Client: What surface does my minibinder cover on the cAMP-activated global transcriptional regulator CRP from Spirochaetota?

Target: MSLCEIAEYDPEEPIVREGELDQHFFGIMEGTVAVSVRQDNGRDVFMCSLGAGDVFGEAGFFLNIKRTATVTSQGKTVTIRMKRTEITAILCDHPIAGNKILLVTIYGLLRKLKATNHELAYERRADMDQDDVDSMVNGLLGTD

Starting binder: SAQEARNEKTTFVMLFMLLALEFVEDKEISRRIYEFIIRFGKEVGTPSAKKIAAKARKVYEAQQ

Predicted starting complex, target first:
Amino acid sequence: MSLCEIAEYDPEEPIVREGELDQHFFGIMEGTVAVSVRQDNGRDVFMCSLGAGDVFGEAGFFLNIKRTATVTSQGKTVTIRMKRTEITAILCDHPIAGNKILLVTIYGLLRKLKATNHELAYERRADMDQDDVDSMVNGLLGTD
Amino acid sequence: SAQEARNEKTTFVMLFMLLALEFVEDKEISRRIYEFIIRFGKEVGTPSAKKIAAKARKVYEAQQ
Repeated sequence: MSLCEIAEYDPEEPIVREGELDQHFFGIMEGTVAVSVRQDNGRDVFMCSLGAGDVFGEAGFFLNIKRTATVTSQGKTVTIRMKRTEITAILCDHPIAGNKILLVTIYGLLRKLKATNHELAYERRADMDQDDVDSMVNGLLGTD
Repeated sequence: SAQEARNEKTTFVMLFMLLALEFVEDKEISRRIYEFIIRFGKEVGTPSAKKIAAKARKVYEAQQ
């Protein structure tokens, strides 16, 4: 069973394309990618660049929906990628480890939700602080 | 702040990669994941990032 793969991309090579059903989750190990979205008039709009340490593809991976943006390698890019079916296999074969992965995923989604609410409601609310991250890490890894 | 948000995102990715490391059998992939975690543990530098990096070292060394 191969949970993870290393994939390399040449400059300007598309990694994911908007509208395709693709279940990979990607972590960028080296290089940069450009995120773009096709508008109704057929023109592509640049949204952002992502670099080493960033992830993408999580929405299609967890929600099983078509890609909402195109992600294109800008230079030579190295990613680690993970297929949804391999995560499902871990949940079946290693449920304790799988539960930890699910909890980390839930934490990440809640973090995104909290940040979005902060932007929409008002700017005075504190962001999720380091104590929340520390609590998750300690819960999963122990307090050695 | 923007720096704190980036640190939290990177810490989340490091934690996910640490959990995945236990299921990786390919030595090259294990090495690349380990190096990623160590590199970004230094760059983030928070107690949680350092704890993730320390655990990754134990997991990786046990695989050698």

Consultant: A largely hydrophobic one, spanning the target's strand residues Phe25, Met29, Ile80 and Met82 and its helical Ile101 and Val104, with Asp54 adding a charge. Every structure and binding effect here comes from computation, not experiment. Each step starts from the best design so far, and only improvements carry forward.

Client: The first step is L18M with R32S. Binder Leu18 touches target Leu141, and binder Arg32 target Ile6. How would this fare against the start?

Consultant: Likely worse, so the start stays. The variant cannot be placed reliably on the target, so contacts offer no explanation.

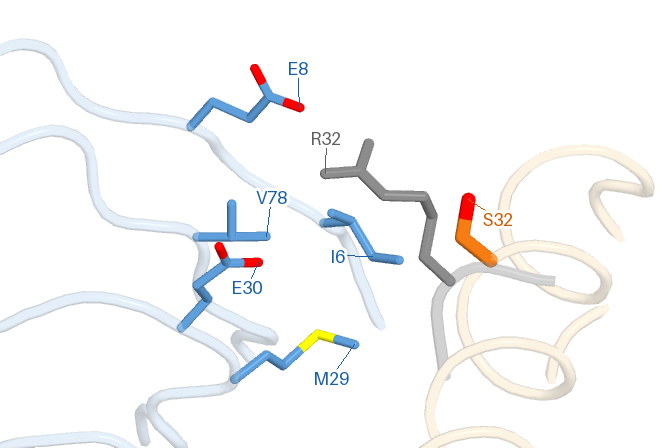
R32S near target Ile6 and Glu8, with the old side chain gray, the new one orange and target residues blue. Dashes in these pictures mark polar contacts in a single prediction; the description keeps to bonds found in a majority of the models.

Client: Tell me whether K9D, F12S, L15Y and L18I help or hurt. Binder Lys9 pairs with target Asp54, Phe12 lies against the target helix around Val104, and both leucines reach target Leu141.

Consultant: Neither; predicted binding is about equal. The binder shifts: its Asp9 and Ser12 only graze the target, Ile18 makes no lasting contact, and Tyr15 rests on target Val104. The contacts don't explain why these losses are tolerated.

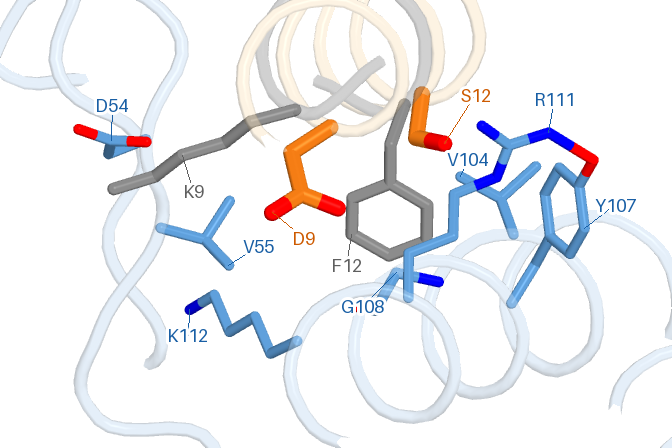
F12S and K9D near target Asp54, Val104, Tyr107 and Arg111.

Client: Binder Ile29 sits against target Cys4 and Ile6, and binder Phe36 against target Met29. Does I29K with F36I bind less well?

Consultant: No, just as well in the prediction. The lysine only brushes target Glu5 and Ile6, while the new isoleucine still covers Met29, suggesting that this contact needs no ring.

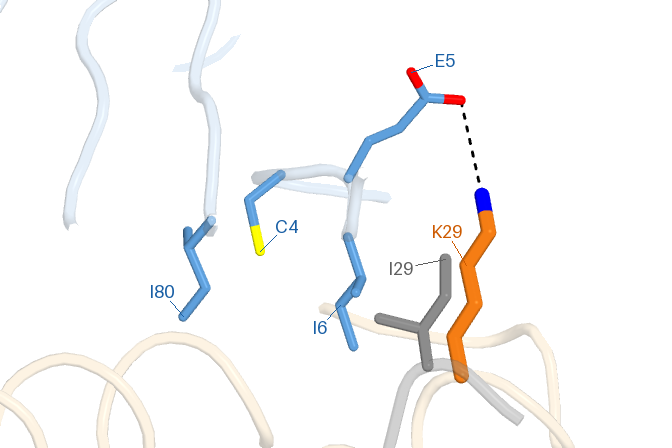
I29K near target Cys4, Glu5 and Ile6.

Client: Were the binder to carry I29Y and R39F, how would it fare? Its Ile29 touches target Cys4 and Ile6, while its Arg39 has no steady partner.

Consultant: Likely worse. No dependable bound arrangement emerges, which leaves the cause open.

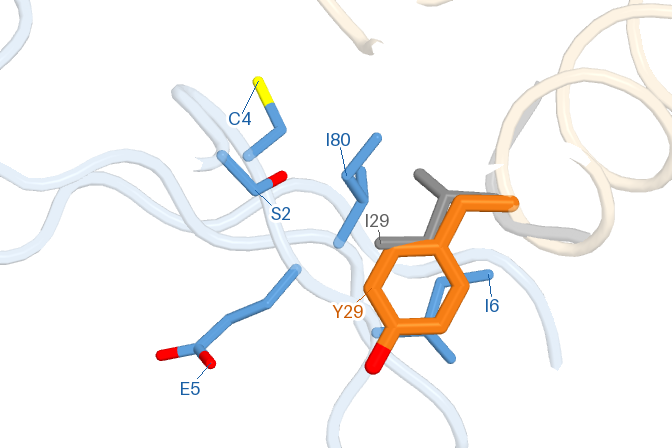
I29Y near target Cys4, Ile6 and Ile80.

Client: Is binding better or worse with K9R and F23Y? Binder Lys9 forms a salt bridge with target Asp54, and Phe23 nestles among target Leu3, Ile90, His94 and Ala97.

Consultant: Neither, by prediction, so the start remains the best design so far. Arginine keeps the bridge and tyrosine the same neighbours, probably because the positive charge and aromatic ring survive.

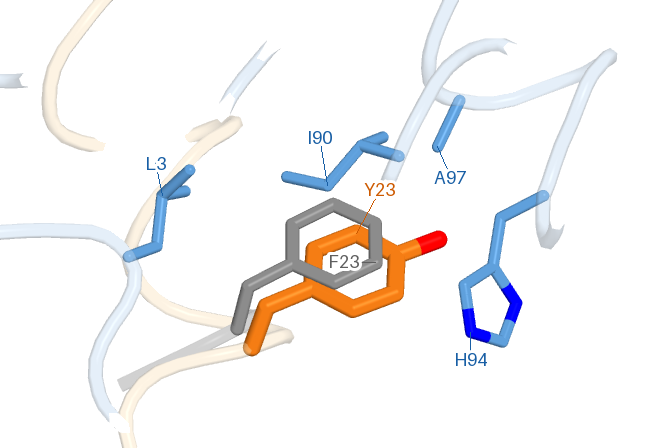
F23Y among target Leu3, Ile90, His94 and Ala97.

Client: Does V13F with F36T bind less well? Binder Val13 hardly reaches target Gly53 and Val55, and Phe36 leans on target Met29.

Consultant: No, it is predicted to bind far better, and both substitutions carry forward. Binder Phe13 spreads over target Gly27, Ile28, Met29, Gly53 and Ile80. Binder Thr36 retains the Met29 contact, now joined by the binder's Phe40 and Arg39. Glycines leave the strand backbone exposed, which plausibly suits a flat ring, though neither substitution is tested alone.

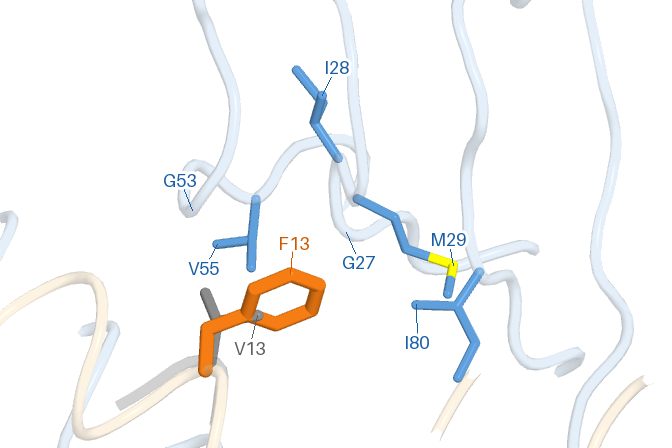
V13F near target Gly27, Ile28, Met29 and Gly53.

Client: How would A20L with F23I fare against that design? Binder Ala20 skims target Leu3 and Cys4. Binder Phe23 touches target Leu3, Ile90, His94, Ala97 and Ile101, with a backbone hydrogen bond to Leu3.

Consultant: Likely better, and both are kept. The leucine reaches target Ile80, Met82 and Ile101, while the isoleucine holds Leu3, Ile90 and His94. Filling hydrophobic space that alanine leaves empty may outweigh losing the ring.

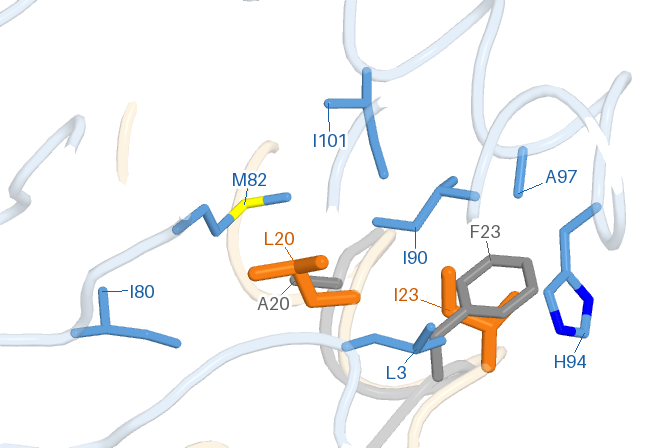
F23I and A20L near target Leu3, Met82, Ile90 and Ile101.

Client: Tell me whether F13L with L19G is better or worse. Binder Phe13 covers the glycine patch, and Leu19 meets target Lys100, Ile101 and Val104.

Consultant: Worse, in the prediction. Binder Leu13 keeps only target Gly27 and Gly53, and binder Gly19 makes scant contact. Both remove hydrophobic surface, and glycine may also loosen the binder's helix.

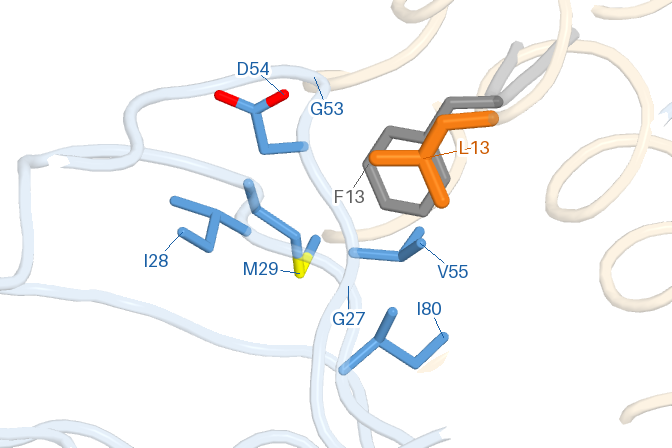
F13L near target Gly27, Met29 and Gly53.

Client: Does K9R with F12L bind less well? Binder Lys9 pairs with target Asp54, and Phe12 now touches target Tyr107, Gly108, Arg111 and Met136.

Consultant: No, it is expected to bind just as well. Arginine preserves the salt bridge and leucine meets target Tyr107 and Val133, so the ring seems dispensable here.

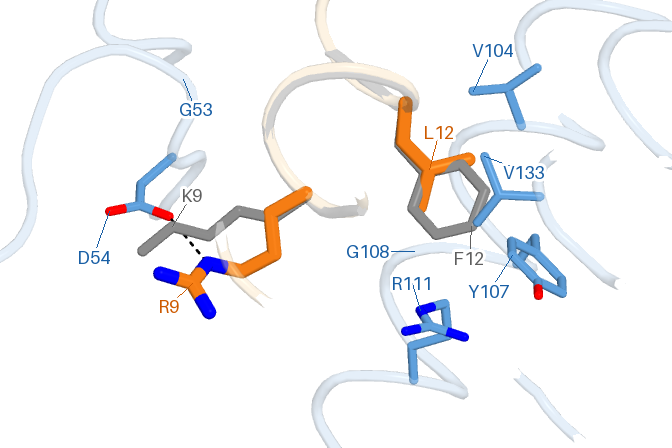
F12L and K9R near target Asp54, Tyr107 and Val133.

Client: Suppose the binder carries S1T and L20Y. Its Ser1 has no regular partner, and its Leu20 contacts target Ile80, Met82 and Ile101. How would it fare?

Consultant: Likely worse. The threonine stays free, while the tyrosine touches target Leu3, Cys4, Met82, Ile90 and Ile101. Wider contact need not mean better fit: its bulk or hydroxyl may sit poorly in this nonpolar space.

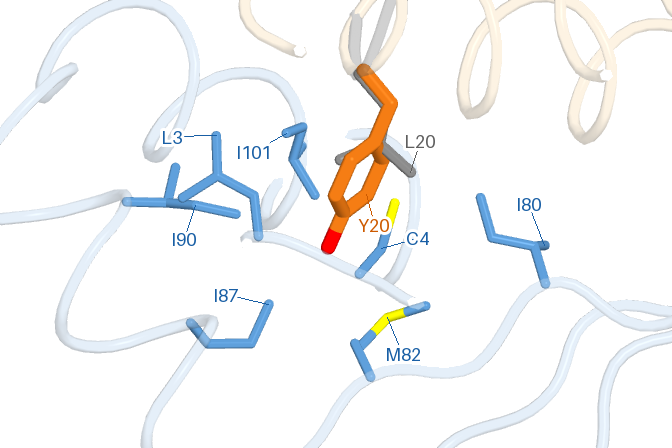
L20Y near target Leu3, Met82, Ile90 and Ile101.

Client: Do R6K, K9R, F12N and K55G leave binding better or worse? Binder Arg6 has no steady contact, Lys9 pairs with target Asp54, Phe12 lies around target Tyr107, and Lys55 grazes target Leu141.

Consultant: Better, as modelled, and all four carry forward. Binder Lys6 hydrogen-bonds to the backbone of target Ala52 and rests on Asp54, where binder Arg9 keeps the salt bridge. Binder Asn12 hydrogen-bonds to the backbone of target Val104, and binder Gly55 is free. The new hydrogen bonds may explain the gain, but no single substitution can take credit.

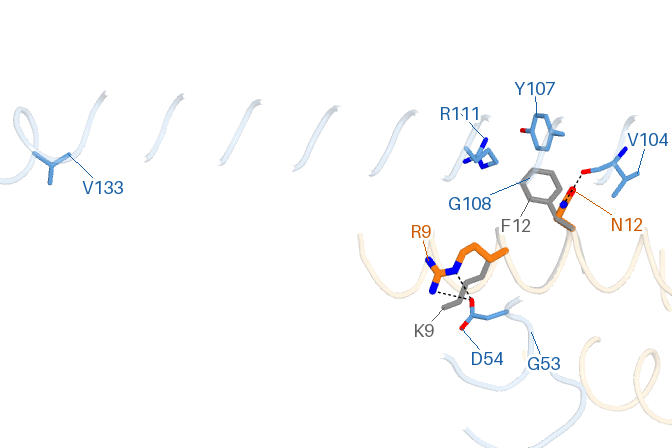
F12N and K9R near target Asp54, Val104 and Tyr107.

Client: Does A2P with F13L bind less well than that? Binder Ala2 lacks a partner, and Phe13 spans target Gly27, Ile28, Met29, Gly53, Val55 and Ile80.

Consultant: No, predicted binding is about level, so neither is adopted. The proline stays free, and leucine again covers just the two glycines. That points toward L19G as the problem in the earlier pairing, although the surrounding design differs.

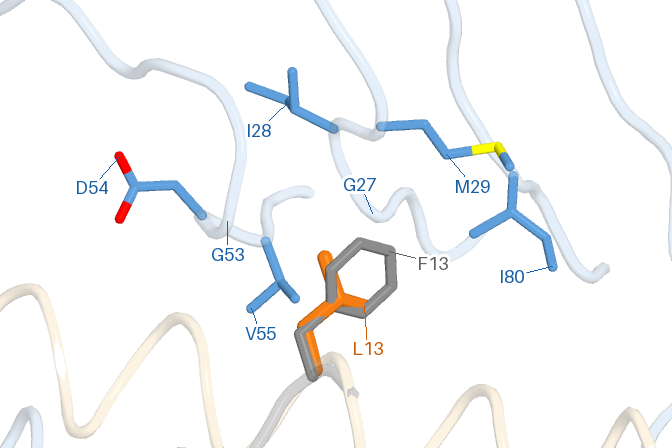
F13L near target Gly27, Gly53, Val55 and Ile80.

Client: How would K6L, F13H, R32K and R39F fare? Binder Lys6 and Arg39 bond to the target backbone at Ala52 and Met29, respectively. Binder Phe13 covers the glycine patch, and Arg32 touches target Ile6 and pairs with target Glu8.

Consultant: Likely far worse. The binder's Leu6 and Phe39 lose contact, and its Lys32 keeps target Ile6 without the salt bridge. Histidine stays on the patch and bonds to the backbone of target Ile28, apparently too little to offset the lost polar links.

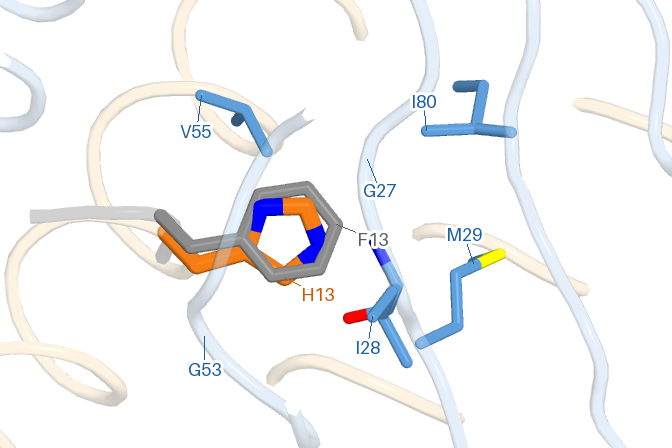
F13H near target Gly27, Ile28 and Gly53.

Client: Tell me whether R9Y, R32L, I33V and T36W help or hurt. Binder Arg9 and Arg32 pair with target Asp54 and Glu8, while binder Ile33 and Thr36 touch target Ile80 and Met29.

Consultant: Predicted binding is far worse. Tyrosine turns to target Arg111 and Lys112, leucine keeps only Ile6, and valine scarcely reaches Ile80, although tryptophan engages Met29 and Gly53. Losing the salt bridges at both arginine positions is a plausible cause.

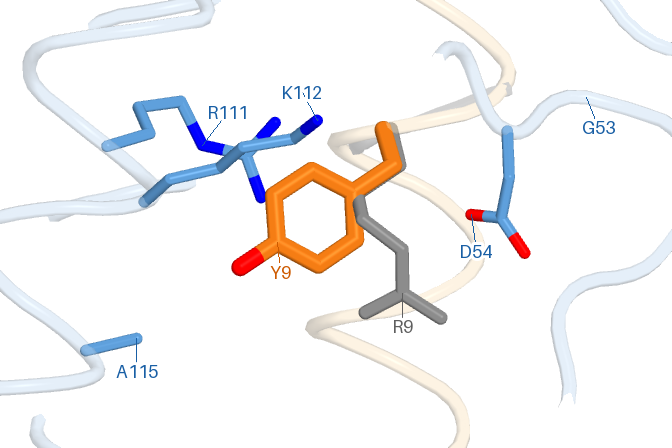
R9Y near target Asp54, Arg111 and Lys112, with the old binder laid onto the new pose.

Client: Does I29V with I33W bind less well? Binder Ile29 contacts target Cys4 and Ile6, and Ile33 contacts target Ile80.

Consultant: Yes, far less well by prediction. Valine retains only Ile6, while tryptophan meets target Cys4, Met29 and Ile80. The large ring may disturb how the binder's second helix seats, and the shorter valine could contribute.

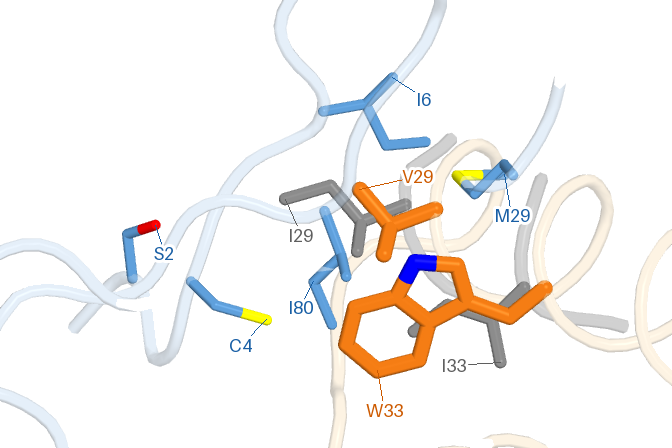
I33W and I29V near target Cys4, Ile6, Met29 and Ile80.

Client: What would E8F, L20E, R32Q and R39K do? Binder Glu8 pairs with target Arg111, and binder Arg32 with the target's own Glu8. Binder Leu20 touches target Met82 and Ile101, and Arg39 bonds to target Met29.

Consultant: Likely make binding far worse. Lysine preserves the Met29 bond, but phenylalanine and glutamine touch the target without those salt bridges. The new glutamate keeps only Met82, and a charge in that hydrophobic spot is probably costly.

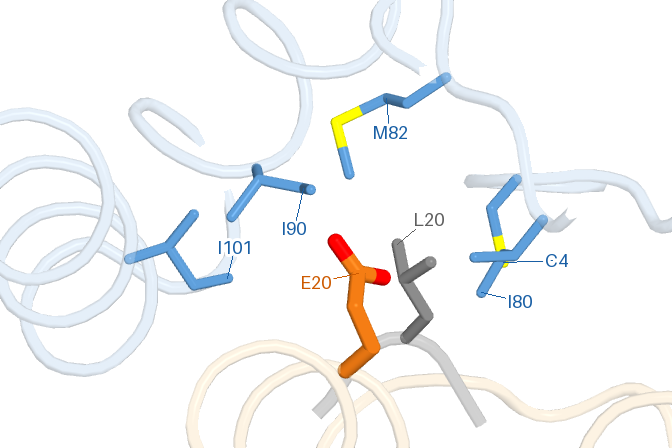
L20E near target Ile80, Met82 and Ile101.

Client: Is F16P with R32I better or worse? Binder Phe16 rests on target Phe25 and Ile101, and Arg32 engages target Ile6 and Glu8.

Consultant: Far worse, as computed. Proline touches target Val104 instead, and isoleucine meets target Ile6 and Met29 with no salt bridge. Proline may distort the first helix, where binder Lys6 and Thr10 also lose their contacts.

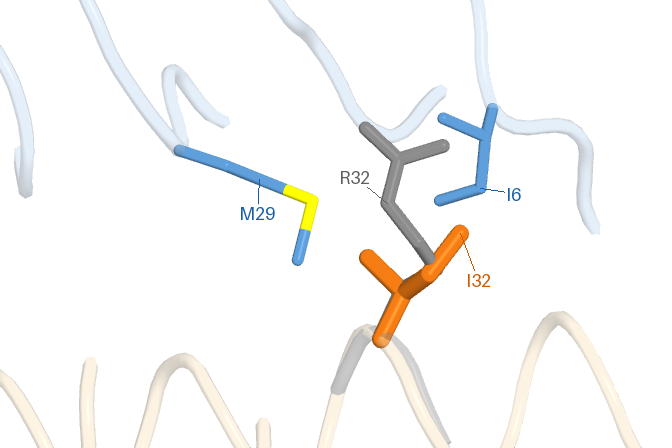
R32I near target Ile6 and Met29, with the old binder laid onto the new pose.

Client: Which design ranks highest overall?

Consultant: The one carrying R6K, K9R, F12N, V13F, A20L, F23I, F36T and K55G. It is predicted to bind far better than the start, with a confidently modelled interface.

Its sequence: SAQEAKNERTTNFMLFMLLLLEIVEDKEISRRIYETIIRFGKEVGTPSAKKIAAGARKVYEAQQ

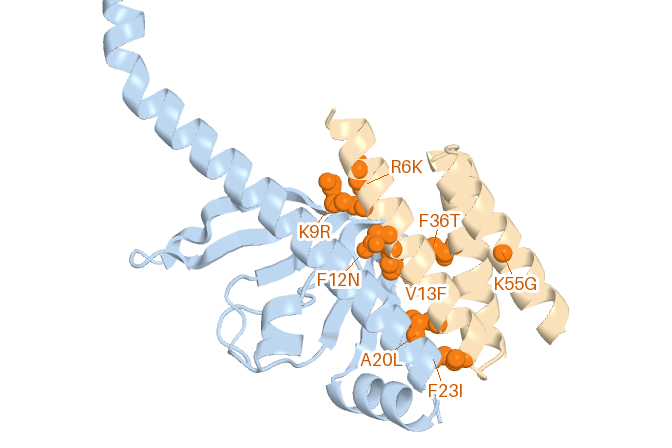
The whole final complex, with the target pale blue, the binder pale orange and side chains that differ from the start as orange spheres.

Client: So what does this target want from a binder?

Consultant: The predictions favor a hydrophobic core on the binder's first helix: phenylalanine or leucine at 13 over the target's glycines, then Phe16, Leu19 and Leu20 around target Ile101, and Ile23 beside target Leu3. On the second helix they favor Ile33 against target Ile80, while Thr36 suffices beside target Met29.

Around that core they favor polar links: a positive residue at 9 for target Asp54, binder Glu8 for target Arg111, binder Arg32 for target Glu8, and the binder's Lys6, Asn12 and Arg39 bonding to the target backbone.

Because the substitutions come in groups, individual effects are inferred. Still, the predictions argue against proline at 16, glycine at 19, tyrosine or glutamate at 20, tryptophan at 33, and removing several polar links at once.